The target is a carboxymuconolactone decarboxylase family protein from an Acidobacteriota bacterium.

Target sequence: MVPILYRTLGHSPAALSAYLALNEKLLSATIGLALREKIALAISQTNGCGYCISAHSMLARMSGVDDKGVEDARAGRSSDMREAAALALAVMLVTDRGWVSDEHLAGARTAGLSDAELVEIVAIVATLTFSNYTNHLAHTEIDFPRAPYLPGE

Starting binder sequence: DDSDSDDDDEVIKLLEQFLESVERDAGDDNPELLLVGRHIVRQVLRALKRGGNREAIREFIEFFMDA

All structures and outcomes described here were computed, and none was measured in an experiment.

The first mutant put methionine in place of both Ala47 and Phe63 of the binder, and predicted affinity increased. Ala47, on the second helix, had hardly reached the target, whereas the longer methionine lay against the target's Leu59 and Met62. On the third helix, Met63 kept the phenylalanine's contacts with target Met58, Phe144 and Pro145. Extra hydrophobic packing at position 47 is a plausible explanation, but neither substitution was tested alone. Both were carried forward.

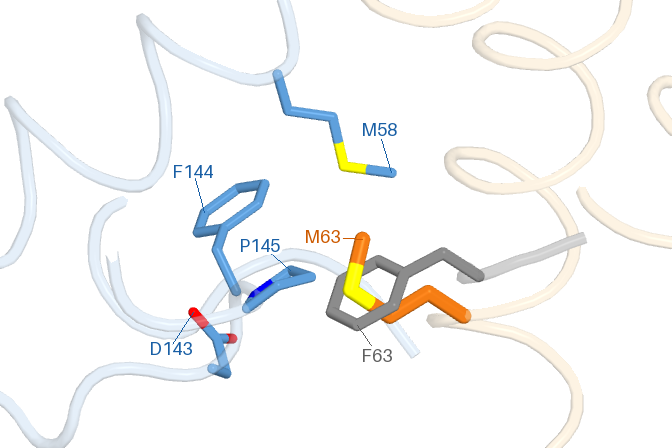
Methionine in place of Phe63 near target Met58, Asp143, Phe144 and Pro145, with the old side chain gray, the new one orange and target residues blue. In every panel, a dashed line is a polar contact in that particular model; the discussion ignores those that don't recur across predictions.

Alanine in place of Glu32, together with aspartate in place of Asn53, was predicted to weaken binding relative to the best design so far. Shortening residue 32 removed most of its packing against target Leu16. Asp53, in the loop before the third helix, kept the asparagine's backbone hydrogen bond and packing with target Met62, but brought a charge beside that nonpolar side chain. Either change could have been responsible, and neither was kept.

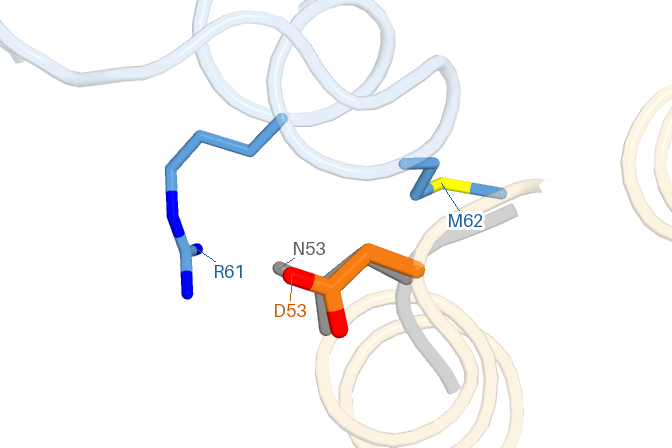
Aspartate in place of Asn53, with target Arg61 and Met62.

Tryptophan in place of Asp25, on the first helix, left predicted affinity essentially unchanged. The large ring covered target Met1 and Val2, where aspartate had only grazed Met1. Contacts elsewhere came and went, with binder Val36 losing touch with target Val2, so the gains may have been offset. Asp25 stayed.

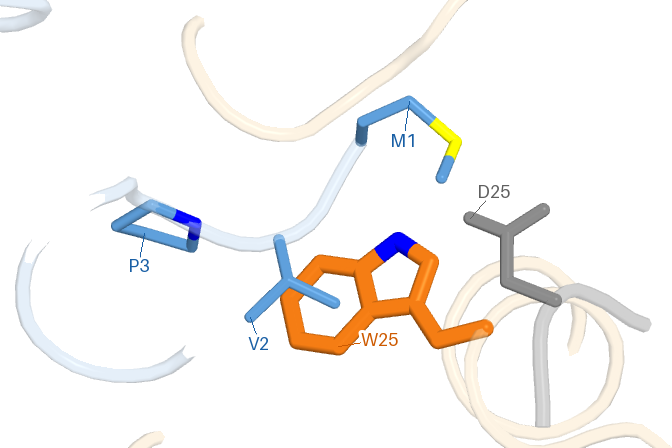
Tryptophan in place of Asp25, with target Met1, Val2 and Pro3.

With alanine in place of Phe64, the mutant scored level with the best design so far and was not adopted. The phenylalanine, on the third helix, had packed against target Pro3 and Phe144 and made a backbone hydrogen bond to Met1. Alanine retained only a faint contact with Met1, which suggests that the ring had contributed little overall.

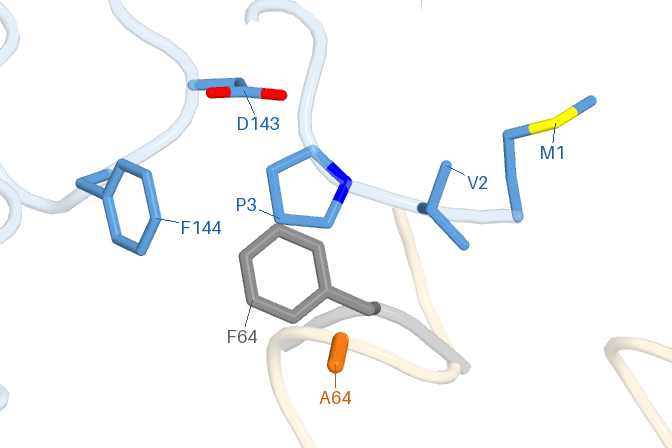
Alanine in place of Phe64, with target Met1, Val2, Pro3, Asp143 and Phe144.

Glutamate in place of Gly52 was computed to be strongly unfavorable. This loop glycine had only brushed target Met62, and glutamate found no stable partner. However, the binder's neighboring Asn53 lost both its hydrogen bond and its packing with Met62. Glycine can adopt backbone angles that other residues resist, so the substitution probably distorted the loop.

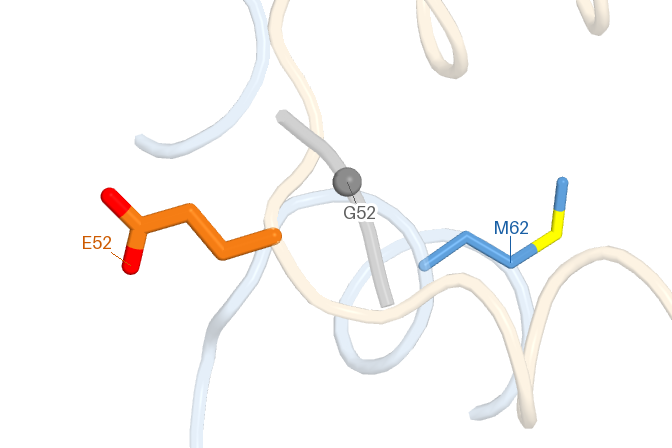
Glutamate in place of Gly52, with target Met62.

Predicted affinity decreased with valine in place of Phe60, on the third helix. Valine still met target Met58 and Met62 but no longer reached Phe144. A short, branched side chain probably filled less of this hydrophobic patch than a ring did, and it is also less suited to a helix.

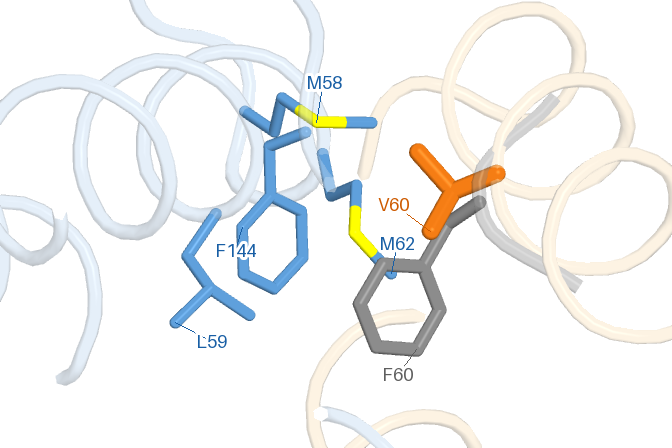
Valine in place of Phe60, with target Met58, Leu59, Met62 and Phe144.

Tyrosine in place of Phe60 was computed to be neutral. It preserved the ring's contacts with target Met58, Met62 and Phe144 and added Leu59, while binder Phe64 lost its contact with Phe144. The patch appeared to accept either aromatic residue, and the best design so far kept phenylalanine.

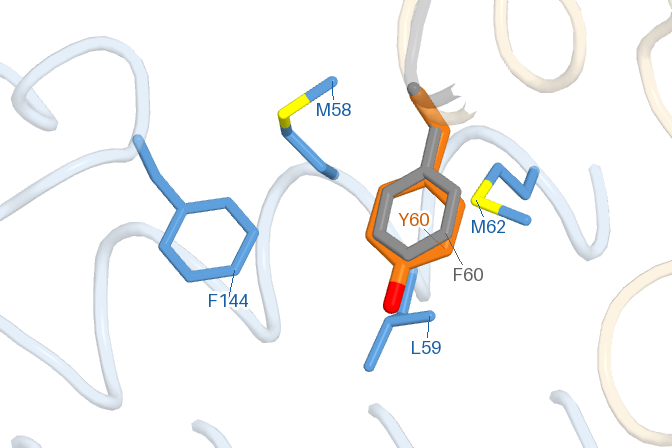
Tyrosine in place of Phe60, with target Met58, Leu59, Met62 and Phe144.

The predicted effect of aspartate in place of Ala56 was negative. Both residues, on the third helix, lay against target Arg61 and Met62, but aspartate formed no salt bridge with the arginine. Instead, binder Glu59 lost its own salt bridge to Arg61, and binder Asn53 stopped packing against Met62. A carboxylate may have been costly to bury here, and it may have disturbed its neighbors.

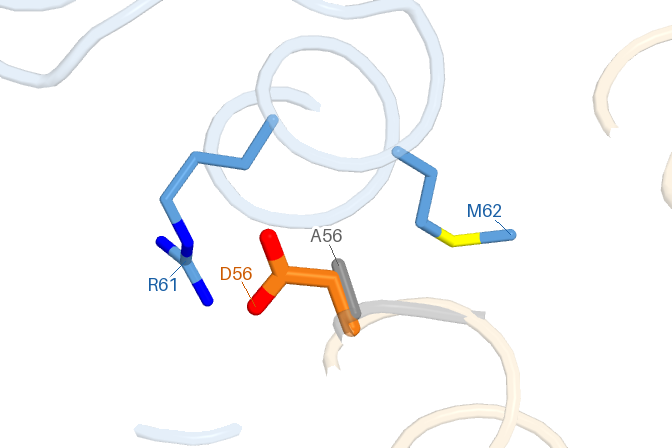
Aspartate in place of Ala56, with target Arg61 and Met62.

Methionine in place of Asn53 scored far below the best design so far. The backbone hydrogen bond to target Met62 survived, but the packing against it disappeared, and new contacts elsewhere, including a hydrogen bond from binder Arg46 to target Ser28, did not compensate. Asparagine often stabilizes turns and may have done so here, although the contacts alone do not explain so large a drop.

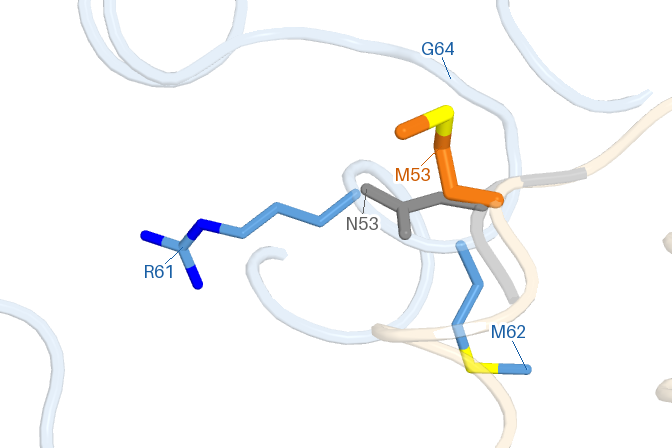
Methionine in place of Asn53, with target Arg61, Met62 and Gly64.

Asparagine in place of Gly52 was predicted to weaken binding. It made a contact with target Ser63 that glycine lacked. Since glutamate had also fared poorly here, the loop's need for glycine probably outweighed what a side chain could add. Asparagine tolerates glycine-like backbone angles better than glutamate does, which might account for its smaller penalty.

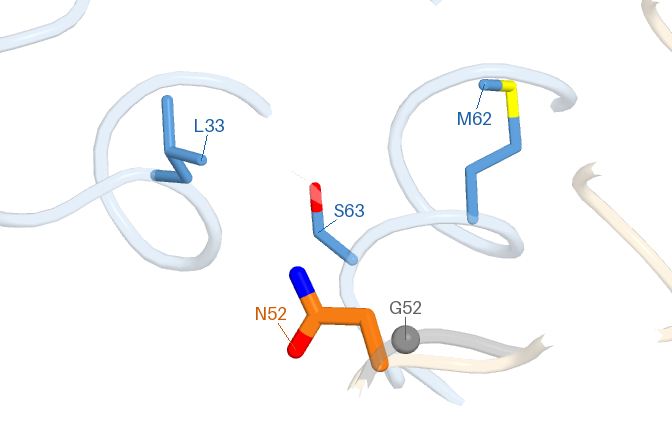
Asparagine in place of Gly52, with target Leu33, Met62 and Ser63.

With asparagine in place of Val36, predicted affinity decreased sharply. Valine, on the second helix, had nestled among target Val2, Tyr6 and Leu16. The mutant could not be placed on the target with confidence, so its contacts are unknown. A likely cause is that this largely nonpolar site offered too little to satisfy an amide's hydrogen-bonding needs.

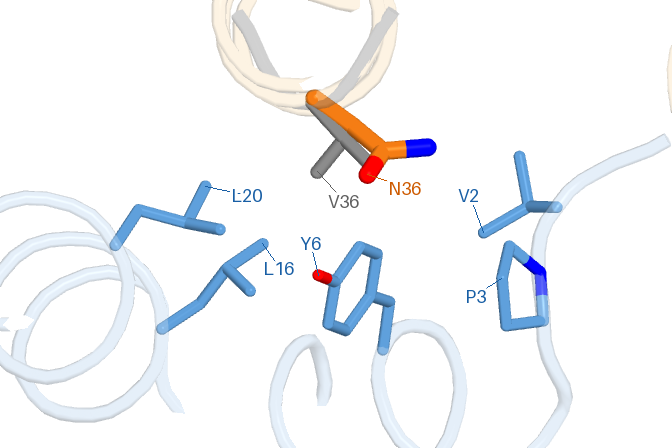
Asparagine in place of Val36, with target Val2, Pro3, Tyr6, Leu16 and Leu20.

Alanine in place of Arg46 made no appreciable difference to predicted affinity. Arginine, on the second helix, had hydrogen-bonded to the backbone of target Leu27 and lain along Leu27, Ser28 and Leu33, while alanine only skimmed Leu33. Those interactions seemed dispensable, perhaps because ordering a long, flexible side chain costs about as much as it returns. Arg46 was retained.

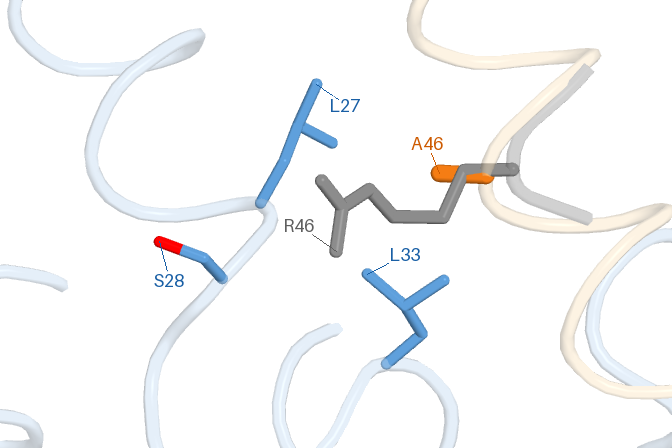
Alanine in place of Arg46, with target Leu27, Ser28 and Leu33.

Glutamate in place of Asp25 scored about the same as the best design so far and was set aside. The longer acid came marginally into reach of target Val2 as well as Met1. Taken with the tryptophan mutant, this suggested a peripheral position with little preference for size or charge.

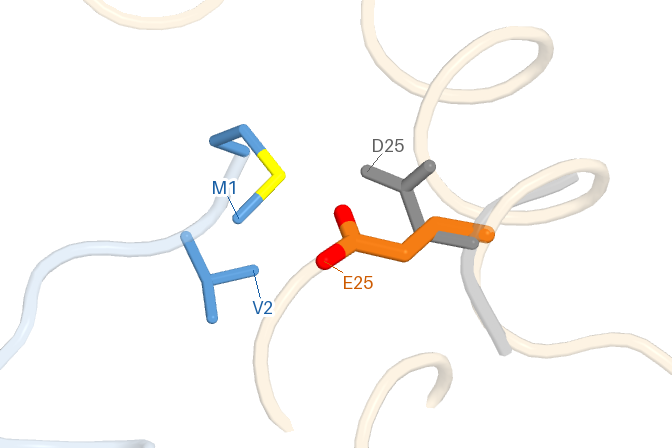
Glutamate in place of Asp25, with target Met1 and Val2.

Methionine in place of Phe64 was predicted to strengthen binding. It kept the packing against target Pro3 but gave up Phe144 and the backbone hydrogen bond to Met1, so the contacts do not explain the gain. Perhaps a flexible chain fitted more easily than the ring while providing packing that alanine could not. Met64 became part of the best design so far.

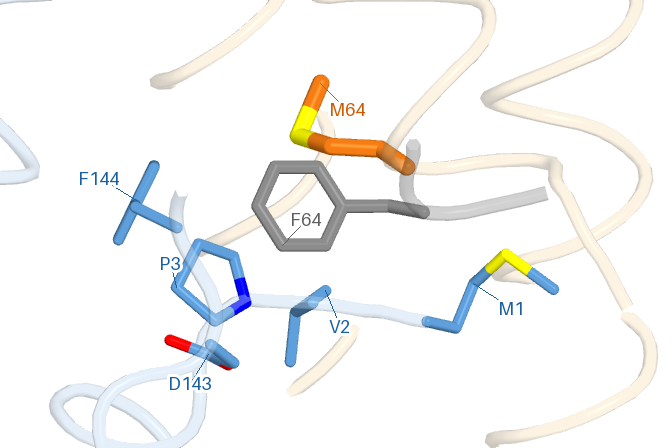
Methionine in place of Phe64, with target Met1, Val2, Pro3, Asp143 and Phe144.

Tryptophan in place of Ser21, on the first helix, was computed to be unfavorable. Serine had made no lasting contact with the target, and tryptophan only grazed its Met1, while binder Val36 lost contact with target Val2. The added bulk may have displaced the start of the target chain without gaining useful packing.

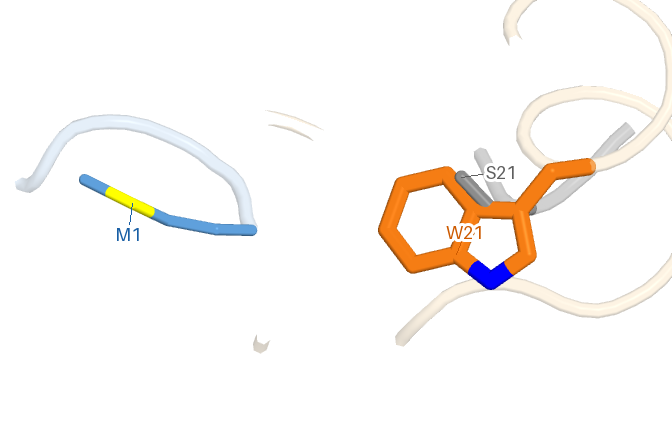
Tryptophan in place of Ser21, with target Met1.

Tyrosine in place of Phe60 was tried again, now alongside Met64, and the predicted effect was positive. The ring met the same target residues as phenylalanine, Met58, Met62 and Phe144, while binder Ile40 gained a contact with target Tyr6. Positions 60 and 64 lie about a helical turn apart, so replacing Phe64 may have made room for the hydroxyl, though the contacts do not establish this. Tyr60 was carried forward.

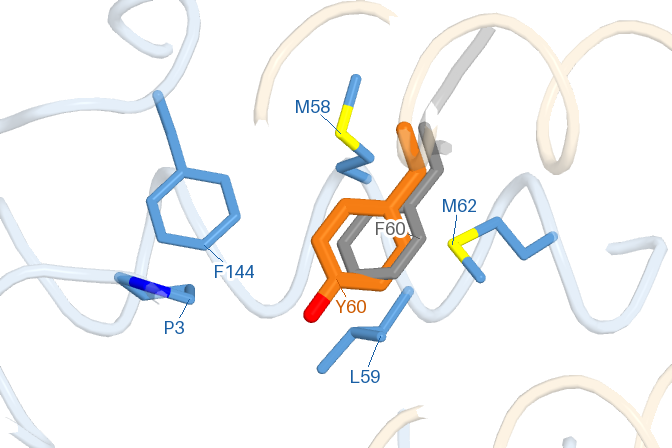
Tyrosine in place of Phe60, with target Pro3, Met58, Leu59, Met62 and Phe144.

Threonine in place of Val36 left predicted affinity about where it had been, and valine stayed. Threonine held on to target Val2 and Tyr6 but lost Leu16 and Leu20, while binder Leu33 and Leu35 picked up contacts with target Val2 and Leu20, respectively. Unlike asparagine, threonine shares valine's branched shape and keeps a methyl group, which may be why its polarity was tolerated.

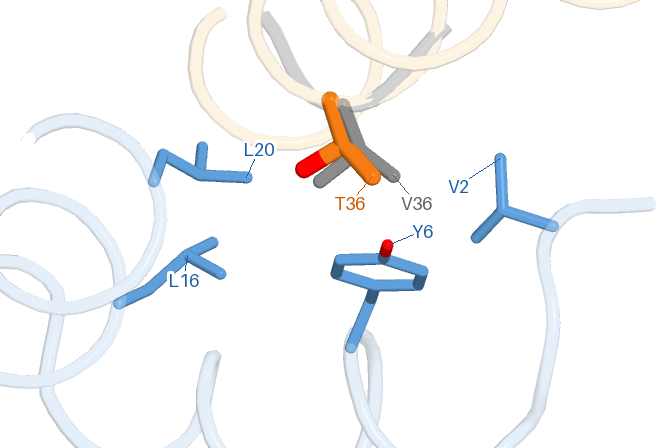
Threonine in place of Val36, with target Val2, Tyr6, Leu16 and Leu20.

The best design overall carried methionine in place of Ala47, Phe63 and Phe64, and tyrosine in place of Phe60. It scored far above the starting binder, and its interface was modelled with confidence.

Final binder sequence: DDSDSDDDDEVIKLLEQFLESVERDAGDDNPELLLVGRHIVRQVLRMLKRGGNREAIREYIEMMMDA

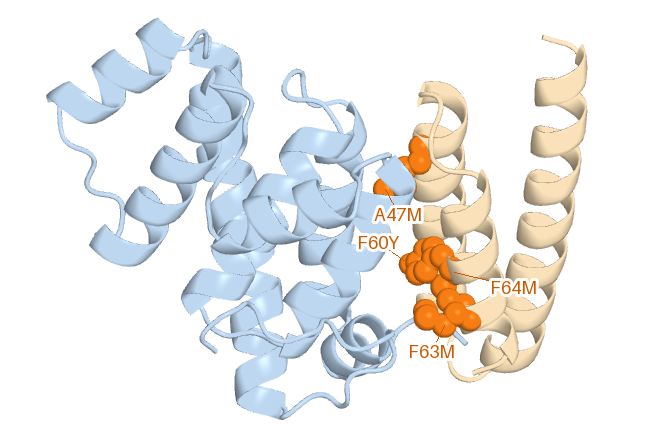
The final complex, with the target pale blue, the binder pale orange and the side chains that differ from the start as orange spheres.

For this target, the predictions favor a binder that covers two hydrophobic patches. The patch formed by target Val2, Tyr6, Leu16 and Leu20 suits a compact, branched side chain at binder position 36, either valine or threonine, with Ile40 alongside. The patch around target Met58, Leu59, Met62 and Phe144 suits an aromatic ring at position 60, with tyrosine preferred when methionine at 64 rests on target Pro3. Methionines at 47 and 63 complete this packing, although they were favored only as a pair.

The predictions also favor keeping binder Gly52, Asn53 and the small, nonpolar Ala56 around target Met62. Binder His39 and Arg42 pair with target Glu24, and binder Glu59 with target Arg61, but these binder residues were never varied. Positions 25 and 46 appear tolerant. The changes to avoid are an amide at 36, a small side chain such as valine at 60, an acid at 56, bulk at 21, and replacements for the loop residues at 52 and 53.